A loop phenylalanine is the landmark of this site, lying near a helix that carries a glycine and a cysteine side by side, with arginines around the edges. The target is an RNA-guided endonuclease of the TnpB family from an unclassified Exiguobacterium, and the binder is a nanobody.

Target sequence: MLKGYKYRLHPTAAQAEFLVRTIGCARFVYNKLLEDRIKIREEAKAGTGPKRKLPTPASYKPLFPFLAEADSLALANAKLHLDAAFAKFFAGTAGFPVFKSRRKARASYTTNNQHGTIRIEGDRVRLPKVGFIRFTQHRIFDGEIRSATVSMTKTGKFFVSLLVEQPDE

Starting nanobody: QVQLQESGGGLVQPGGSLRLSCAASGSTISDSDVGWYRQAPGKQREPVAISLDNGAEFYAEPVKGRFTISRDNAQNKVYLQMNSLKPEDTAVYYCWLWSGIGASSSWGQGTQVTVSS

Co-folded model of the target and the binder:
Amino acid sequence: MLKGYKYRLHPTAAQAEFLVRTIGCARFVYNKLLEDRIKIREEAKAGTGPKRKLPTPASYKPLFPFLAEADSLALANAKLHLDAAFAKFFAGTAGFPVFKSRRKARASYTTNNQHGTIRIEGDRVRLPKVGFIRFTQHRIFDGEIRSATVSMTKTGKFFVSLLVEQPDE
Amino acid sequence: QVQLQESGGGLVQPGGSLRLSCAASGSTISDSDVGWYRQAPGKQREPVAISLDNGAEFYAEPVKGRFTISRDNAQNKVYLQMNSLKPEDTAVYYCWLWSGIGASSSWGQGTQVTVSS
Repeated sequence: MLKGYKYRLHPTAAQAEFLVRTIGCARFVYNKLLEDRIKIREEAKAGTGPKRKLPTPASYKPLFPFLAEADSLALANAKLHLDAAFAKFFAGTAGFPVFKSRRKARASYTTNNQHGTIRIEGDRVRLPKVGFIRFTQHRIFDGEIRSATVSMTKTGKFFVSLLVEQPDE
Repeated sequence: QVQLQESGGGLVQPGGSLRLSCAASGSTISDSDVGWYRQAPGKQREPVAISLDNGAEFYAEPVKGRFTISRDNAQNKVYLQMNSLKPEDTAVYYCWLWSGIGASSSWGQGTQVTVSS
């Protein structure tokens, strides 16, 4: 079964800067993808016969090269989150996807464990690209870490939620 | 309608400094991604410094350590402090704003920066 475990992160100044940059890039990509999907839909409705494919997060890097500084899996997950939002809209279970604003959207990004890129060693958790960050582990778990969601509060505190696949019983 | 007006460009000797200013109207910079792009003759417009609405800052490698982007939310202005200027910094510098709320990017008219002895 899958279970989430949330812990306080204590990044260095350089690590905090990376986390903030990746959070900002994930929201930028989500909003840019949504903007482009709306434009492509409008072009199709106008009857011009769209030739444009839906963009990918990677397709933005030539125009926005600063995205290369972020955890690339966070950018990929931004697209997956938008895909899920559209799937719910088309299924009739949610409204049309909305742009994420700084004031309304949770300041977070999601990344994935790829053969040990997320793991715990002592008082530190490893995250892709940023490396090992000191954290407070008040709960110990068994199981395989699948993904991590990093979040920042309005007061600048950082947390990580680990999604863990646990053995039954 | 968002309008952006740059100022502070000019002619400067190598090693000199300039401070570019961008006054925004029709949108609040505190809710927007903002930045500075530049275009040298015969080249494509390229980002120089970007400030995302969460405060994350990015700099192009050739300007890192020499240029600093900043905001004045009270005056709705964006700045670019340019130090240790080099001839290769010669370009038209454009202010850029993107609200991320269904609007296209907005661009200023540009301000010329020329670094020459």

All structures here are computed, and every verdict on binding rests on a prediction about the interface, not on a measurement. Residues are numbered sequentially along each chain, without an antibody numbering scheme.

That phenylalanine is the target's Phe66, and the binder's CDR2 initially meets it with Ile50, Leu52 and Phe58. CDR1 reaches the target's Arg103, while CDR3 lies against its Phe28, Asn31, Lys32, Glu35 and Phe64. Each variant is made from the best design so far, called the parent.

## Variant 1: Phe58Leu

As far as binding the target goes, Phe58Leu is predicted to be highly detrimental. In the parent, this CDR2 ring rests against the target's Arg21, Cys25, Phe66 and Glu69. With leucine, the binder cannot be placed reliably. Leucine is still hydrophobic, so the loss suggests that the ring's size or flat face matters.

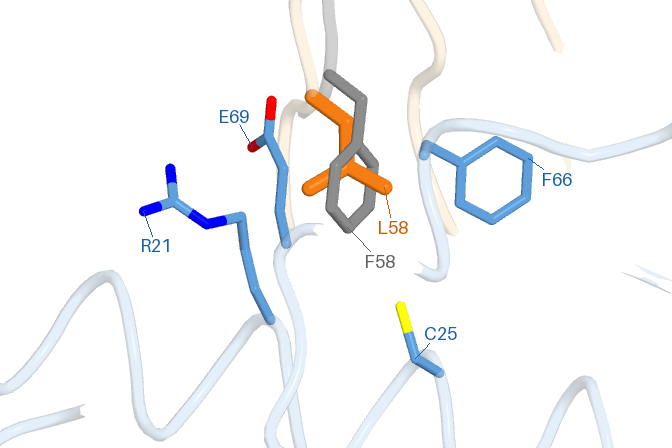
Phe58Leu beside the target's Arg21, Cys25, Phe66 and Glu69, with the old side chain gray, the new one orange and target residues blue. These views use one predicted model apiece and draw its polar contacts as dashes; the text goes by what most predictions agree on, which may be fewer bonds.

## Variant 2: Asp31Gly, Asp33Pro, Leu52Gln

With Asp31Gly, Asp33Pro and Leu52Gln, the binder likely ranks far below the parent. In CDR1, Gly31 gives up the salt bridge to the target's Arg103, and Pro33 loses a faint touch on its Phe28. In CDR2, Leu52 lies against the target's Gly24, Cys25 and Phe66, whereas the polar Gln52 keeps only Phe66. The binder's Phe58 also slips off the target's Arg21 and Cys25. No single mutation can be assigned the blame.

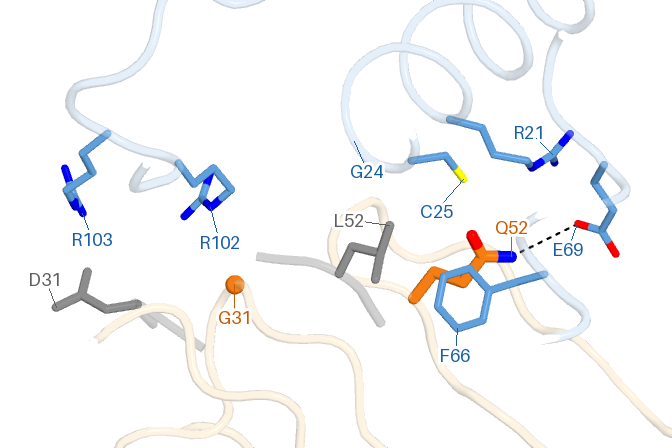
Leu52Gln and Asp31Gly, with the target's Gly24, Cys25, Phe66, Arg102 and Arg103.

## Variant 3: Leu52Tyr, Glu57Gln, Gly102Met

Judged against the parent, the variant carrying Leu52Tyr, Glu57Gln and Gly102Met has a far looser predicted hold, with no dependable binding mode. In the parent, Glu57 bonds to the target's Arg21 through its own backbone, which glutamine could also do, and CDR3's Gly102 only grazes the target's Phe99. A bulky tyrosine in place of the well-seated Leu52 is a plausible culprit, though it is not isolated here.

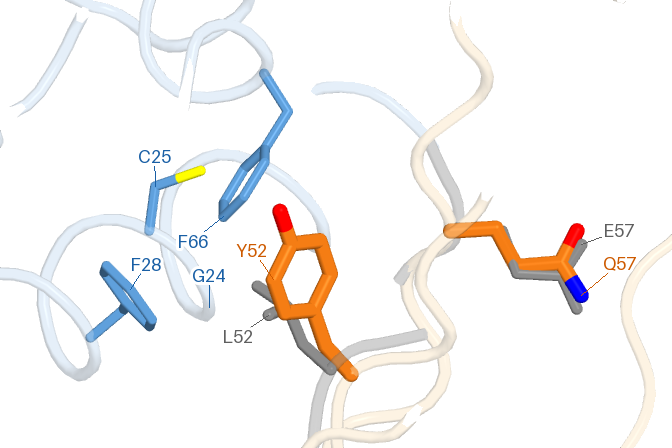
Leu52Tyr and Glu57Gln laid onto the parent's pose, with the target's Gly24, Cys25, Phe28 and Phe66.

## Variant 4: Asp53Leu, Ala56Ser, Phe58Pro

The expected effect of Asp53Leu, Ala56Ser and Phe58Pro on binding is a large reduction. All three sit in CDR2. Leucine cannot replace Asp53's salt bridge to the target's Arg27, and its contacts with Arg102 go too. Ser56 leaves the target's Val20 and Arg21, where alanine rested, and Pro58 makes no lasting contact. The pose shifts, probably because so much of the loop's support disappears at once.

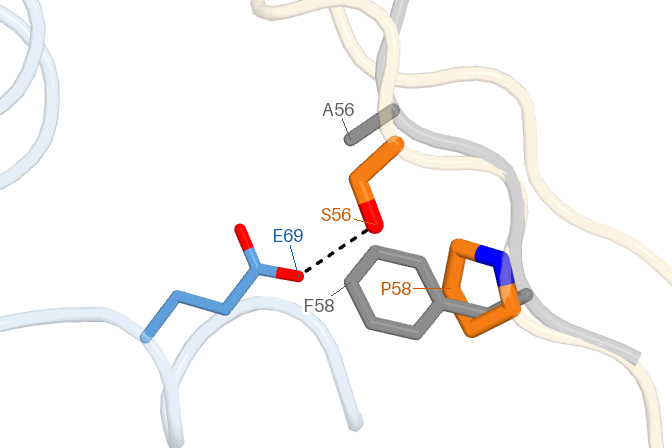
Phe58Pro and Ala56Ser near the target's Glu69, with the parent laid onto the new pose.

## Variant 5: Leu52Val

For predicted binding, Leu52Val is severely detrimental, leaving the binder's position uncertain. Valine is a carbon shorter than leucine and branches closer to the backbone. The target's Gly24 has no side chain, so it presumably leaves a hollow beside Cys25 and Phe66 that leucine fills and valine cannot.

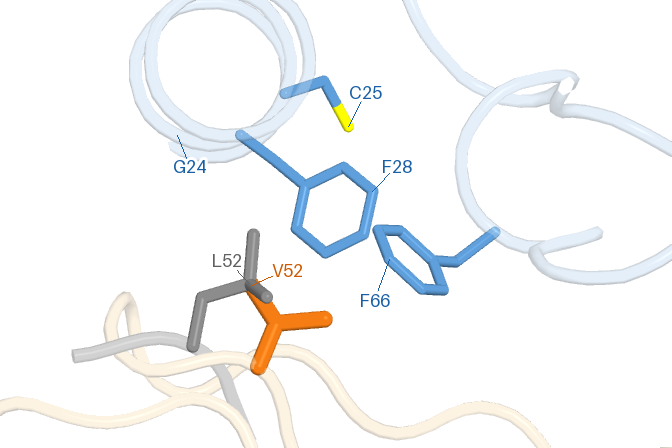
Leu52Val with the target's Gly24, Cys25, Phe28 and Phe66.

## Variant 6: Phe58Asn

With Phe58Asn, the binder likely falls far below the parent, and no trustworthy complex emerges. A small polar amide offers little to the target's Cys25 and Phe66 or to the hydrocarbon stems of its Arg21 and Glu69. As with leucine, the missing ring is the probable cause.

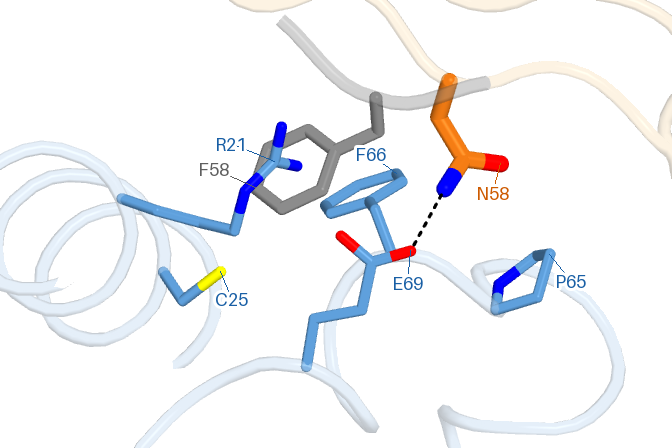
Phe58Asn with the target's Arg21, Cys25, Pro65, Phe66 and Glu69.

## Variant 7: Glu57Leu, Trp98Tyr, Ala103Gly

With Glu57Leu, Trp98Tyr and Ala103Gly, the modelled hold on the target is much firmer than the parent's. Leu57 keeps the backbone hydrogen bond to the target's Arg21. In CDR3, Tyr98 lies against the target's Phe28, Asn31 and Lys32 and hydrogen-bonds to Glu35, as tryptophan did, and it adds a bond to the backbone of Asn31. Gly103 makes only glancing contacts, while the binder's Trp96 now reaches the target's Phe28.

A slimmer ring may let CDR3 settle better, but the credit belongs to the set. All three mutations are carried forward in the new parent.

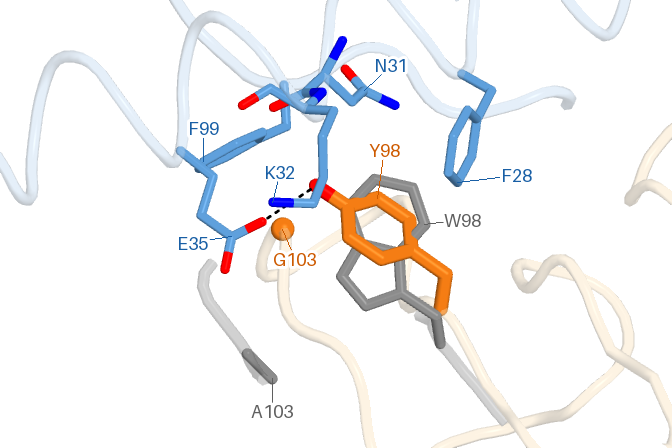
Trp98Tyr and Ala103Gly with the target's Phe28, Asn31, Lys32, Glu35 and Phe99.

## Variant 8: Ser30Glu

The predicted effect of Ser30Glu on binding is an improvement. In CDR1, serine only brushes the target's Arg102 and Arg103, whereas glutamate forms salt bridges with them. Its extra reach and negative charge appear well matched to this basic loop. This variant becomes the parent.

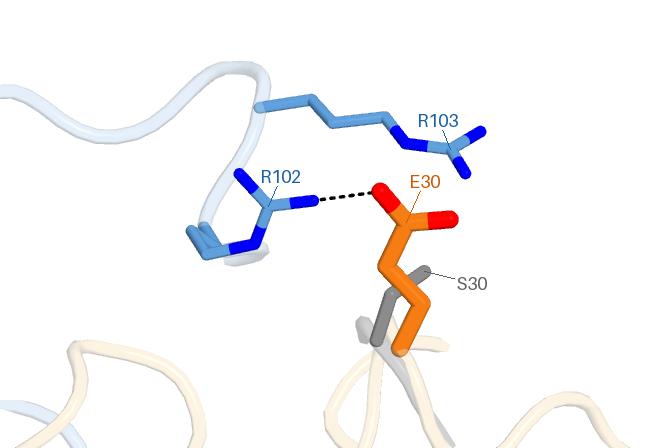
Ser30Glu with the target's Arg102 and Arg103.

## Variant 9: Ser105Glu

As far as computed binding goes, Ser105Glu is neutral. This CDR3 serine skims the target's Glu35, and glutamate merely skims Glu35 and Phe64. The same substitution that helped in CDR1 finds no positive partner here, which may explain the indifference. The parent stays.

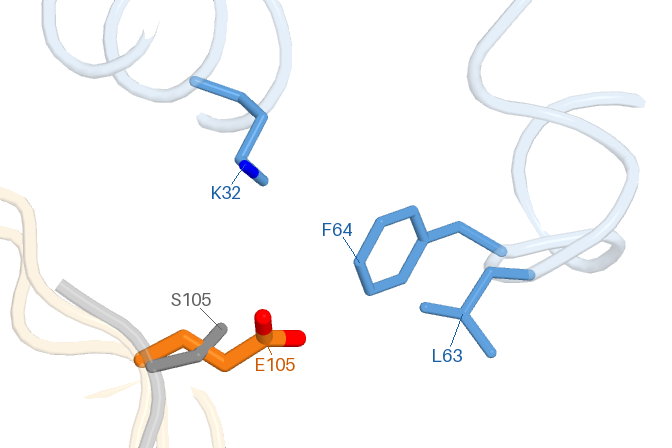
Ser105Glu with the target's Lys32, Leu63 and Phe64.

## Variant 10: Leu52Phe

With Leu52Phe, the binder is expected to rank far below the parent, and its placement becomes unreliable. The space by the target's Gly24, Cys25 and Phe66 seems unable to take a rigid ring. Since the smaller valine also fares badly, shape appears to count as much as hydrophobicity.

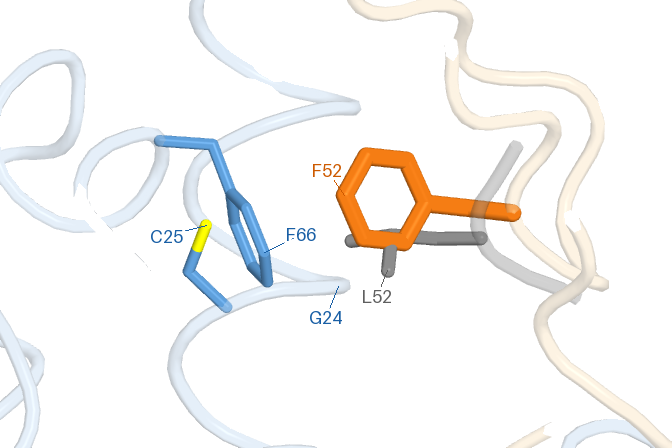
Leu52Phe with the target's Gly24, Cys25 and Phe66.

## Variant 11: Asp31Thr, Asp53Lys, Tyr98Asp

Against the parent, the combination of Asp31Thr, Asp53Lys and Tyr98Asp has a far looser predicted hold and no credible pose. Thr31 removes the charge that paired with the target's Arg103. Lys53 puts a positive charge where aspartate met the target's Arg27 and Arg102. Asp98 trades a ring for an acid near the target's Glu35. Any of these could hurt, and their shares cannot be separated.

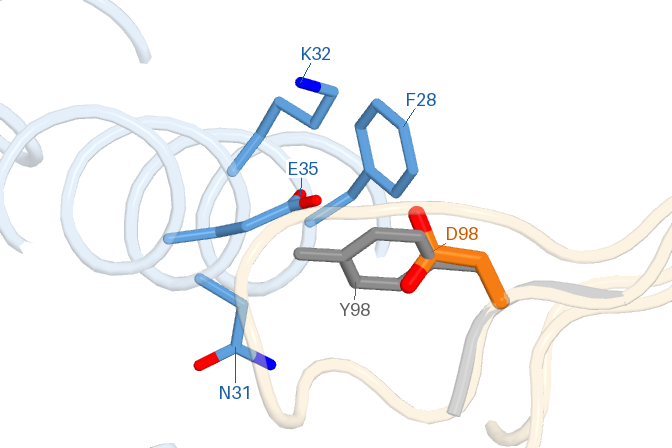
Tyr98Asp laid onto the parent's pose, with the target's Phe28, Asn31, Lys32 and Glu35.

## Variant 12: Ile50Phe, Tyr98Leu, Gly103Ala

The combined effect of Ile50Phe, Tyr98Leu and Gly103Ala on modelled binding is neutral. Phe50 keeps isoleucine's contact with the target's Phe66 and extends to Phe64. Leu98 still lies against the target's Phe28, Asn31 and Lys32 but cannot make tyrosine's hydrogen bonds. Ala103 settles against the target's Phe99. Added nonpolar contact may offset the lost bonds, so tyrosine is dispensable at least in this combination. None of these mutations is kept.

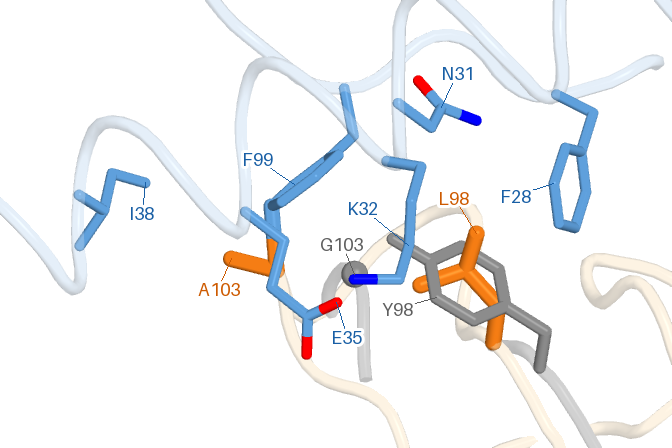
Tyr98Leu and Gly103Ala with the target's Phe28, Asn31, Lys32, Glu35 and Phe99.

## Variant 13: Gly103Leu

For binding the target, Gly103Leu is predicted to be detrimental. Glycine lightly touches the target's Glu35 and Phe99. Leucine keeps only the touch on Glu35, and the binder's Tyr98 stops resting against the target's Asn31. With glycine and alanine both tolerated, the likely reading is that a larger side chain disturbs the seating of CDR3.

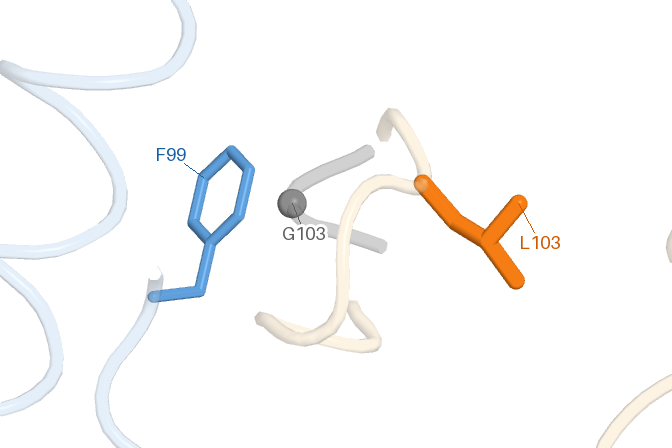
Gly103Leu beside the target's Phe99.

## Variant 14: Phe58Gln

With Phe58Gln, the binder likely ranks well below the parent, a large drop. Glutamine still meets the target's Phe66 and Glu69, and even hydrogen-bonds to Glu69. However, it leaves the target's Arg21 and Cys25, and the binder's Leu52 loses Cys25 too. A new hydrogen bond apparently cannot repay the loss of the ring's broad contact.

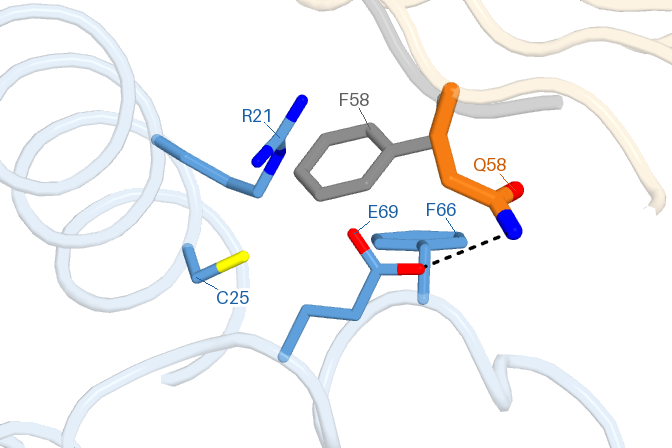
Phe58Gln with the target's Arg21, Cys25, Phe66 and Glu69.

## Variant 15: Leu52Asp

Judged against the parent, the Leu52Asp variant's computed hold is far looser, with no convincing docked arrangement. Aspartate branches like leucine but is smaller and charged. Burying it against the target's Gly24, Cys25 and Phe66 would strip away its water without supplying a countercharge.

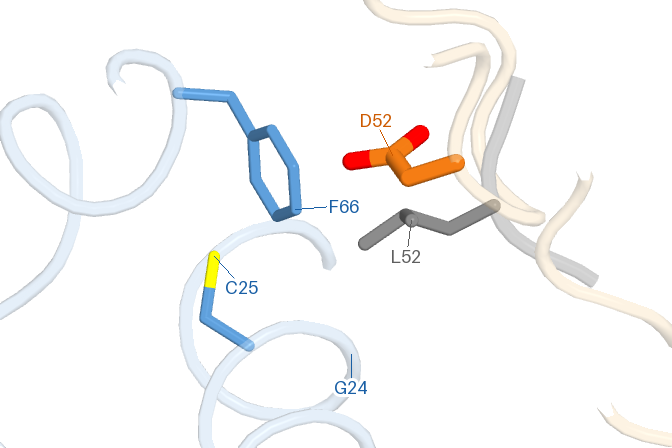
Leu52Asp with the target's Gly24, Cys25 and Phe66.

## Variant 16: Tyr98Arg

The predicted effect of Tyr98Arg on binding is a steep reduction. Arginine keeps the contacts with the target's Phe28, Asn31 and Lys32, and turns the hydrogen bond with Glu35 into a salt bridge. Elsewhere, the binder's Ala56 leaves the target's Val20. These contacts do not explain so large a loss. One possibility is that charge is costly in this partly nonpolar spot, since tryptophan, tyrosine and leucine are all uncharged.

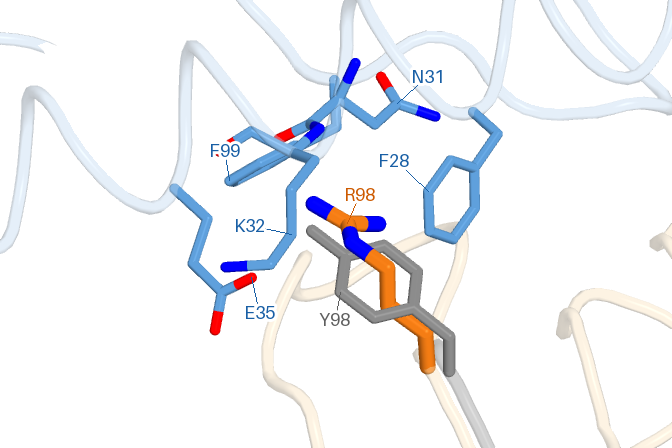
Tyr98Arg with the target's Phe28, Asn31, Lys32, Glu35 and Phe99.

## Variant 17: Gly100Asn

As far as binding goes, Gly100Asn is predicted to be beneficial. This CDR3 glycine only grazes the target's Asn31, Phe99, Lys100 and Ser101. Asparagine hydrogen-bonds to the target's Arg27 and Asn31 and nestles against Arg27 and Ser101. Its short amide, both donor and acceptor, seems to suit a polar gap that glycine left empty. The mutation is kept.

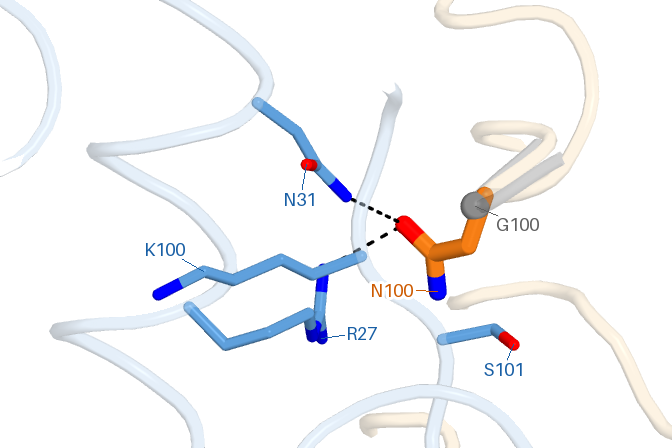
Gly100Asn with the target's Arg27, Asn31, Lys100 and Ser101.

## The resulting design

Variant 17 is the best overall, carrying Ser30Glu, Glu57Leu, Trp98Tyr, Gly100Asn and Ala103Gly. Its interface is modelled with confidence, and its predicted binding is far better than that of the starting design.

Final nanobody: QVQLQESGGGLVQPGGSLRLSCAASGSTIEDSDVGWYRQAPGKQREPVAISLDNGALFYAEPVKGRFTISRDNAQNKVYLQMNSLKPEDTAVYYCWLYSNIGGSSSWGQGTQVTVSS

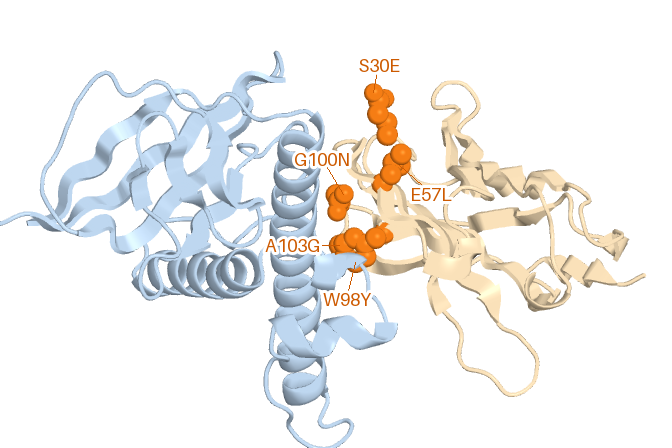
The whole final complex, with the target pale blue, the binder pale orange and the side chains that differ from the start as orange spheres.

## What this target wants

The predictions favor a closely fitted hydrophobic centre in CDR2: leucine at binder position 52, against the target's Gly24, Cys25 and Phe66, and phenylalanine at 58, spanning its Arg21, Cys25, Phe66 and Glu69. Every replacement tried at either position comes with a large predicted loss. The binder's Ile50 and Trp96 extend this nonpolar surface over the target's Phe66, Phe64 and Phe28.

Toward the target's Arg27, Arg102 and Arg103, the predictions favor acids. The binder's Glu30 has direct support, while Asp31, Asp33 and Asp53 form salt bridges in the final model but are never tested alone. In CDR3, the preference is for a sizeable uncharged residue such as tyrosine at 98, a polar amide at 100, and glycine or perhaps alanine at 103.

The changes to avoid, by these predictions, are reshaping Leu52, removing the ring at 58, placing charge at 98 and adding bulk at 103. New polar contacts appear to pay where they fill an underused position and leave the hydrophobic centre intact.